The target is a peptidase M17 leucyl aminopeptidase N-terminal domain-containing protein from Desulfuromonas sp.

Target sequence: MKEAYILDLPPDRMEGEVATVFFFEDDRPLHGSASLLDWRLNGALTDLLLAGKVTGKLGDTVIFQNNGKLDADWALFLGGGKRSRLSGAVWERLLRKGLKTCVKAGFDRIAFCLDSQRDASVAEIKAIAGHVLKDQGASSIECLFSFDTVPVLDFSETEKQQSLL

Starting binder sequence: MKITAEDLFKAFVKNRGSLDDIPKAIVEAAAEEAGVSVEEVKDFQLMLAFKEGEYSLAMRVYEKDENGKLVLTGKHLVDITEYVKN

All structures and binding outcomes here are computational predictions, and none has been measured.

Problem: The binder's Lys10, in its first helix, rests on target Lys104 and Ala105, and Ala49, in its first strand, on target Val62. What follows from valine in place of Lys10 and asparagine in place of Ala49?

Solution: The modelled interface deteriorates, and the starting design stays. The variant has no reliable pose, so neither mutation can be singled out.

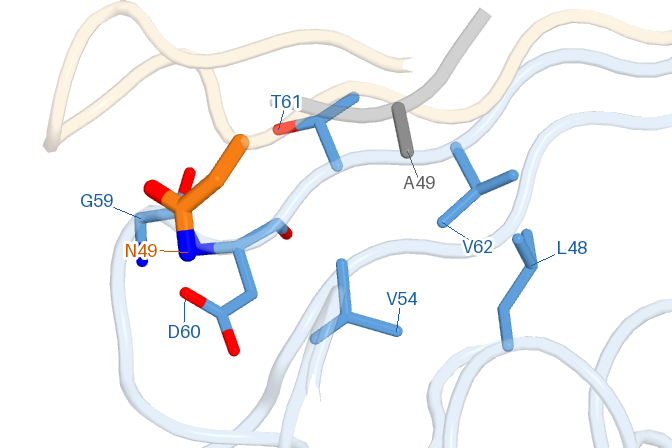
Asparagine in place of Ala49, overlaid on the earlier pose near target Val62, with the old side chain gray, the new one orange and target residues blue. Each close-up shows one of several predicted models, with close polar atoms joined by dashes; the description keeps to bonds found in a majority of the models.

Problem: The binder's helical Asn15 makes no lasting contact, while loop residue Arg16 lies against target Trp74. What about serine in place of Asn15 and glutamine in place of Arg16?

Solution: The modelled interface improves, and both mutations are kept. Ser15 also makes no lasting contact, and Gln16 only grazes target Gln65 and Trp74, so the contacts leave the gain unexplained.

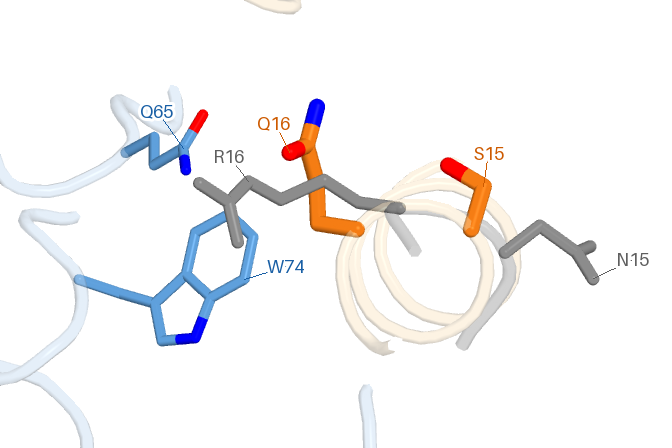
Glutamine in place of Arg16 and serine in place of Asn15, with target Gln65 and Trp74.

Problem: Binder Gln16 only grazes the target, and Thr73, in the third strand, has no stable contact. What happens with glycine in place of Gln16 and valine in place of Thr73?

Solution: The modelled interface improves greatly, making this the best design so far. The Gly16 backbone hydrogen-bonds to target Gln65, and binder Glu6 gains a salt bridge to target Lys104. Glycine may let the loop approach more closely, though Val73, still without lasting contact, could contribute indirectly.

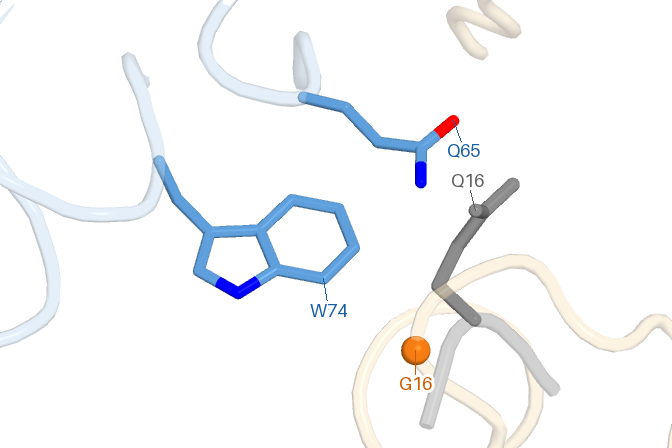
Glycine in place of Gln16, with target Gln65 and Trp74.

Problem: Binder Phe12, in the helix, covers target Ile63 and Trp74. Arg60, in the second strand, hydrogen-bonds to the backbone of target Leu41 and Asn42 and pairs with Asp47. How do tryptophan in place of Phe12 and glutamate in place of Arg60 fare?

Solution: The modelled interface deteriorates, and both are dropped. Trp12 keeps its partners and adds target Gln65, but Glu60 hardly reaches the target. Glutamate cannot donate those hydrogen bonds or pair with aspartate, making it the likelier cause.

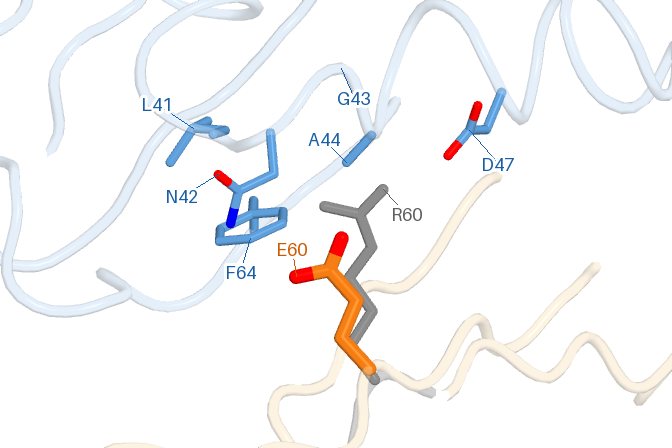
Glutamate in place of Arg60, with target Leu41, Asn42 and Asp47.

Problem: Binder Phe12 sits on target Ile63 and Trp74, and Phe50, in the first strand, pairs its backbone with target Thr61. What do tyrosine in place of Phe12 and asparagine in place of Phe50 do?

Solution: They are discarded, as the modelled interface deteriorates sharply. Both positions keep those contacts, although the Glu6 salt bridge to target Lys104 disappears. Added polarity may disturb hydrophobic packing within the binder or at the interface.

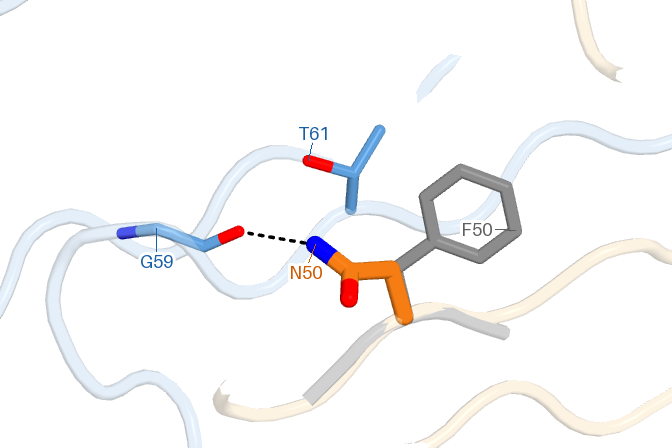
Asparagine in place of Phe50, with target Gly59 and Thr61.

Problem: The binder's helix presses Phe9 against target Ile63, Leu76, Thr101 and Ala105, and Phe12 against Ile63 and Trp74. What comes of tyrosine in place of Phe9 and isoleucine in place of Phe12?

Solution: The modelled interface deteriorates badly, and neither is kept. Tyr9 touches only target Thr61 and Ile63, while Ile12 loses Ile63. A hydroxyl and a shorter side chain probably fit this largely nonpolar patch less well.

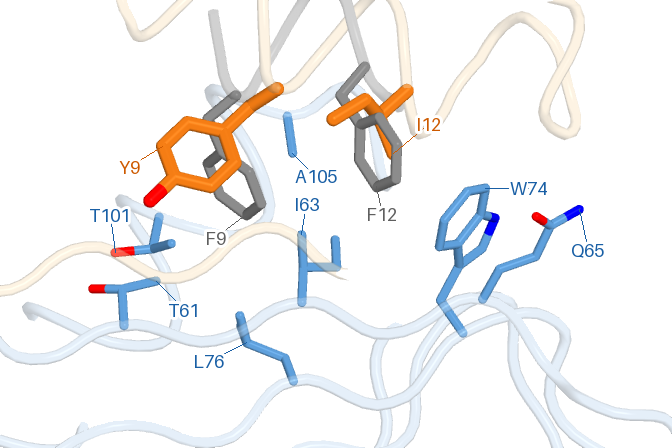
Tyrosine in place of Phe9 and isoleucine in place of Phe12, with target Ile63, Trp74 and Leu76.

Problem: Binder Leu46, in the first strand, skims target Ile63, Phe64 and Gln65, and Ser56, in the second, touches target Lys53. What about phenylalanine in place of Leu46 and asparagine in place of Ser56?

Solution: This becomes the best design so far, for the modelled interface improves. Both new residues make the same contacts as the old, leaving the reason unclear.

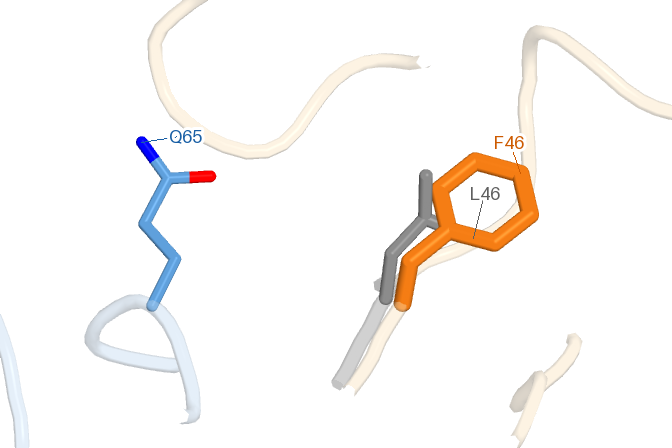
Phenylalanine in place of Leu46, with target Gln65.

Problem: In the binder's first strand, Leu48 meets target Ile63 through both backbone and side chain. Lys51 hydrogen-bonds to the backbone of target Gly52 and touches Lys53. How do phenylalanine in place of Leu48 and isoleucine in place of Lys51 fare?

Solution: The modelled interface deteriorates severely, and both are dropped. Phe48 keeps the backbone bond but loses the packing. Ile51 spreads across target Lys53, Val54, Thr55 and Asp60 without hydrogen bonding, probably a poor match for this polar edge.

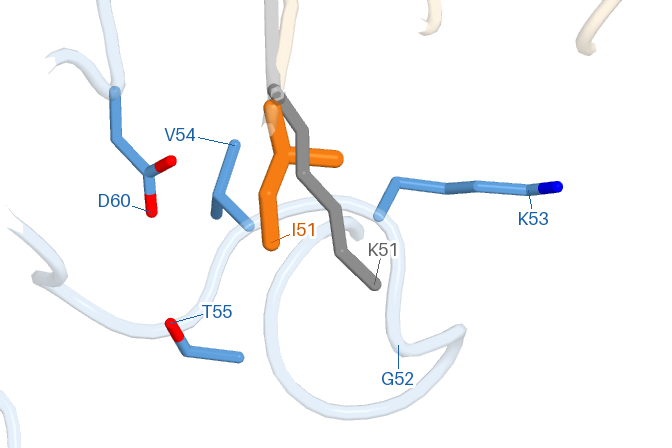
Isoleucine in place of Lys51, with target Gly52, Lys53 and Asp60.

Problem: Binder Phe46 lightly touches the target's strand, and Glu54, in the binder's second strand, pairs with target Lys53. What follows from tyrosine in place of Phe46 and proline in place of Glu54?

Solution: A large deterioration of the modelled interface rules the pair out. Tyr46 behaves like phenylalanine, but Pro54 loses contact and binder Lys51 releases target Gly52 and Lys53. Proline, lacking a backbone NH, may distort the strand.

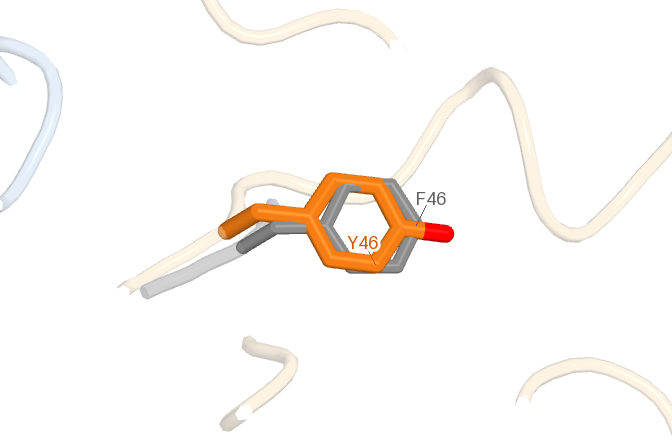
Tyrosine in place of Phe46, with no target residue near enough to draw.

Problem: The binder's loop residue Gly17 grazes target Gln65 and Trp74, and Asn56 touches target Lys53. What happens with isoleucine in place of Gly17 and tyrosine in place of Asn56?

Solution: The modelled interface deteriorates greatly, and neither is retained. Ile17 rests on target Gln65 and Tyr56 on Lys53, while binder Glu54 loses its salt bridge. Branching in the loop or crowding near Lys53 might be responsible.

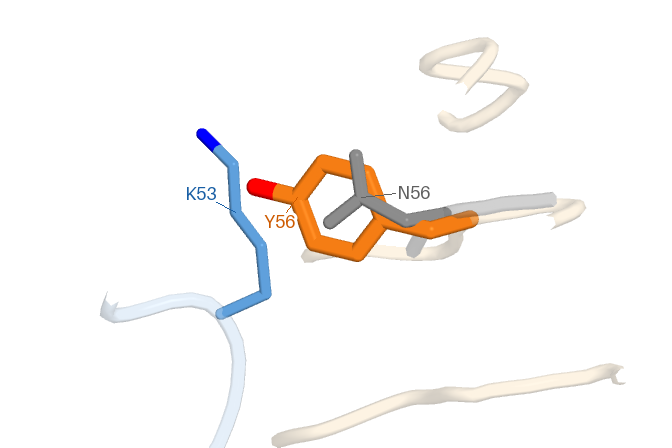
Tyrosine in place of Asn56, with target Lys53.

Problem: Binder Gly17 and Phe46 both lie lightly against target Gln65. What about histidine in place of Gly17 and valine in place of Phe46?

Solution: The modelled interface is essentially unchanged, so the best design so far stays. His17 packs against target Gln65 and Val46 forms backbone hydrogen bonds with it, perhaps offset by packing lost at target Asn42 and Asp47.

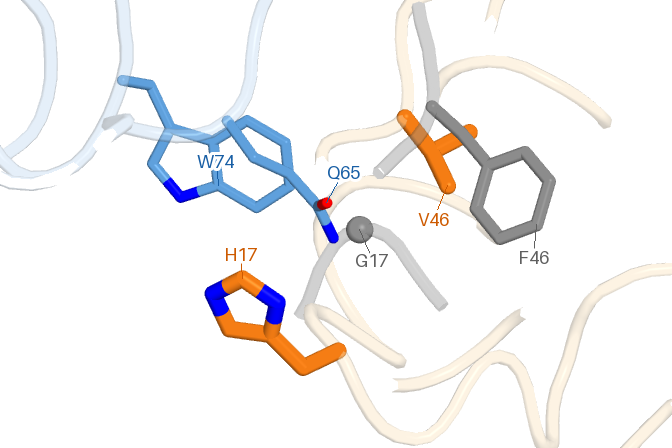
Valine in place of Phe46 and histidine in place of Gly17, with target Gln65 and Trp74.

Problem: Binder Gly17 skims target Gln65 and Trp74, and Lys75, in the third strand, forms a salt bridge with target Asp47. How do arginine in place of Gly17 and glutamine in place of Lys75 fare?

Solution: Both are dropped, because the modelled interface deteriorates. Arg17 only brushes target Gln65, and neutral Gln75 only brushes Asp47. The missing charge pair is a plausible cause.

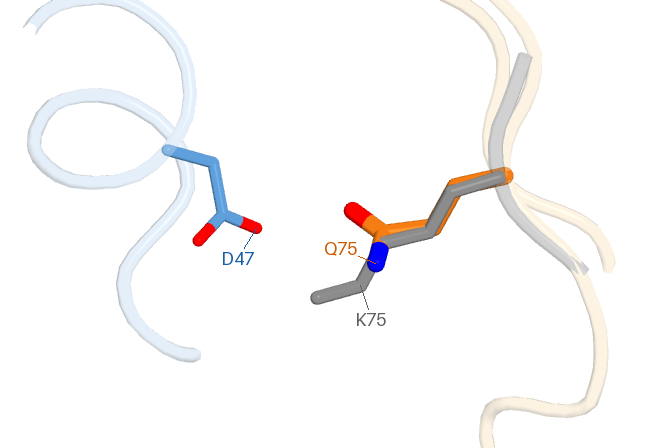
Glutamine in place of Lys75, with target Asp47.

Problem: Binder Phe9 spans target Thr61, Ile63, Leu76, Thr101 and Ala105, while Lys51 bonds to target Gly52. What comes of leucine in place of Phe9 and glutamate in place of Lys51?

Solution: The modelled interface holds about level, and neither is adopted. Leu9 retains target Ile63 and Ala105. Glu51 hydrogen-bonds to target Thr55, which may compensate for the reduced packing and for like-charged Asp60 nearby.

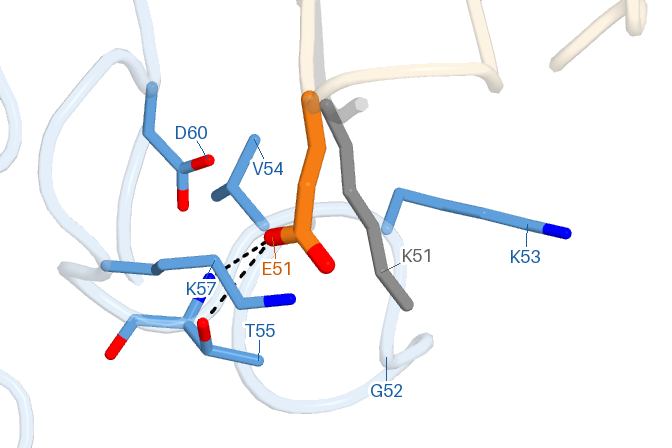
Glutamate in place of Lys51, with target Thr55 and Asp60.

Problem: The binder's helical Val13 nestles against target Trp74 and Phe107, and its Leu48 against target Ile63. What do tyrosine in place of Val13 and tryptophan in place of Leu48 do?

Solution: The modelled interface deteriorates steeply, and both are discarded. Each keeps its partners, and Tyr13 even hydrogen-bonds to target Glu17, yet binder Phe12 leaves target Ile63. The large rings may crowd this patch.

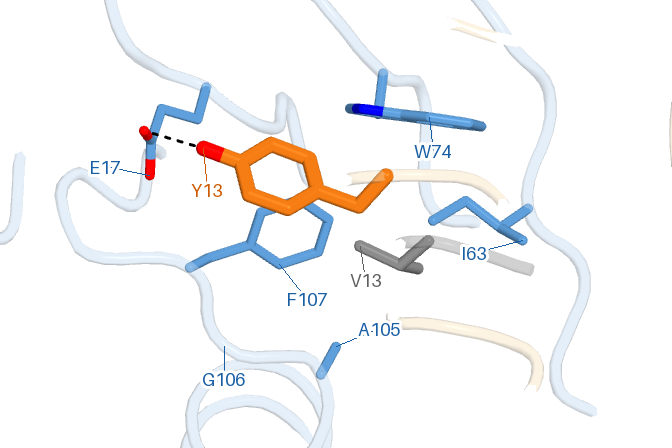
Tyrosine in place of Val13, with target Glu17, Trp74 and Phe107.

Problem: Binder Lys10 rests on target Lys104, and Glu54 pairs with target Lys53. What about isoleucine in place of Lys10 and asparagine in place of Glu54?

Solution: Little changes in the modelled interface, and the best design so far remains. Both new residues make only faint contact, while binder Tyr62 gains a hydrogen bond to target Asn67. The Glu54 salt bridge therefore seems dispensable.

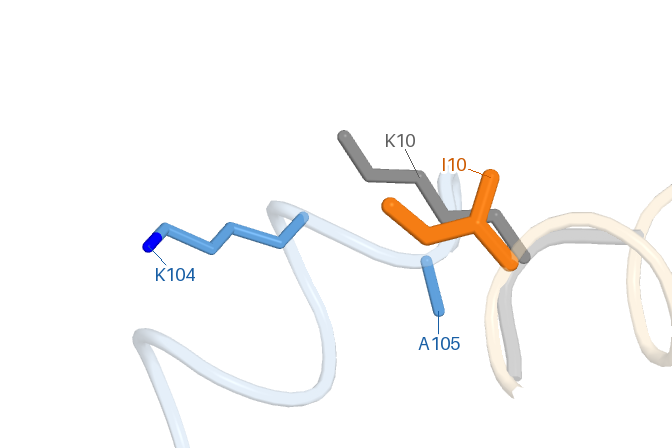
Isoleucine in place of Lys10, with target Lys104 and Ala105.

Problem: In the binder's first strand, Gln45 touches target Phe64, and Met47 touches target Ala44 and Phe64. What follows from arginine in place of Gln45 and isoleucine in place of Met47?

Solution: The modelled interface stays much the same, so neither is carried forward. Ile47 keeps target Phe64, and Arg45 hydrogen-bonds to the backbone of target Asn66, possibly balancing binder Arg60's lost hold on target Asn42.

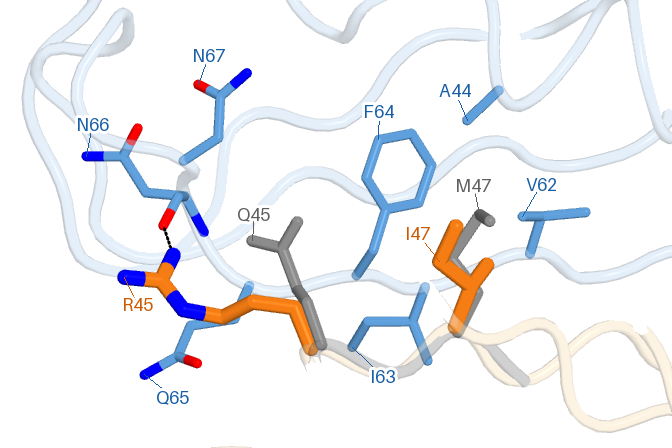
Isoleucine in place of Met47 and arginine in place of Gln45, with target Ala44, Phe64 and Asn66.

Problem: The binder's helical Glu6 pairs with target Lys104, and Asn56 touches target Lys53. How do tyrosine in place of Glu6 and alanine in place of Asn56 fare?

Solution: The modelled interface deteriorates, and both are dropped. Each still touches its lysine, but the salt bridges from binder positions 6 and 54 vanish, despite a new one between binder Glu52 and target Lys57. Losing the charge beside Lys104 may be the cost.

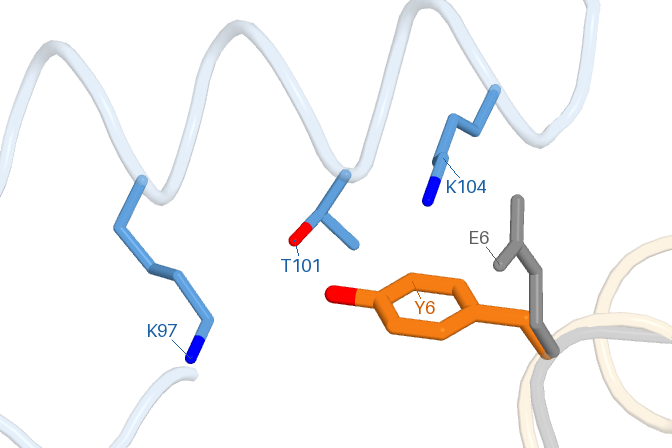
Tyrosine in place of Glu6, with target Lys97, Thr101 and Lys104.

Problem: Binder Val13 contacts target Trp74 and Phe107, and Lys51 bonds to target Gly52. What happens with leucine in place of Val13 and tyrosine in place of Lys51?

Solution: The modelled interface deteriorates markedly, and neither is kept. Leu13 additionally reaches target Ile63 and Ala105, but binder Phe9 loses target Leu76, suggesting crowding. Tyr51 packs without hydrogen bonding, as isoleucine did.

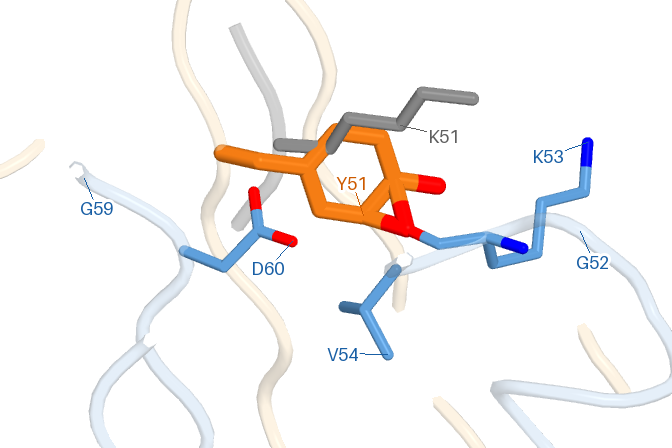
Tyrosine in place of Lys51, with target Gly52, Lys53, Val54 and Asp60.

The best design overall carries Ser15, Gly16, Phe46, Asn56 and Val73. Its modelled interface is confidently predicted and greatly improved over the start.

Final binder sequence: MKITAEDLFKAFVKSGGSLDDIPKAIVEAAAEEAGVSVEEVKDFQFMLAFKEGEYNLAMRVYEKDENGKLVLVGKHLVDITEYVKN

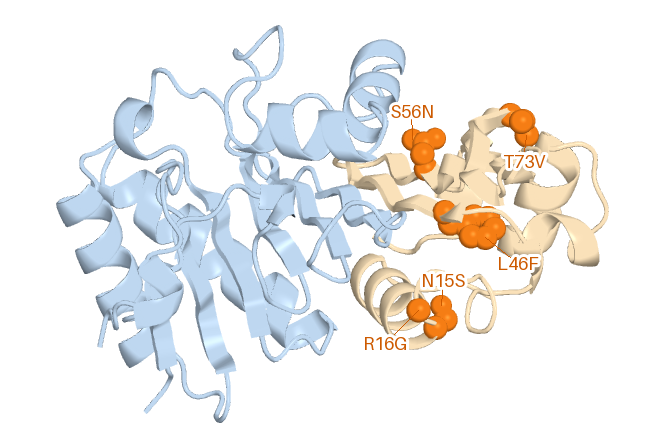
The final complex, with the target pale blue, the binder pale orange and side chains that differ from the start as orange spheres.

The predictions favor a binder that pairs its backbone, at positions 48 and 50, with target Ile63 and Thr61, and covers target Ile63, Trp74, Leu76 and Phe107 with nonpolar side chains. Binder Phe9, Phe12, Val13 and Leu48 supply that cover, with leucine apparently tolerable at 9, while Gly16 brings the loop backbone to target Gln65. Around the rim, they favor binder Glu6 opposite target Lys104, Arg60 and Lys75 opposite target Asp47, and a flexible, hydrogen-bonding side chain at binder position 51.

Because mutations came in pairs, these individual preferences remain inferences. On that footing, the predictions argue against hydroxyl-bearing rings in the nonpolar patch, larger residues at binder positions 13 and 48, proline at 54, and removing the positive charges that face target Asp47.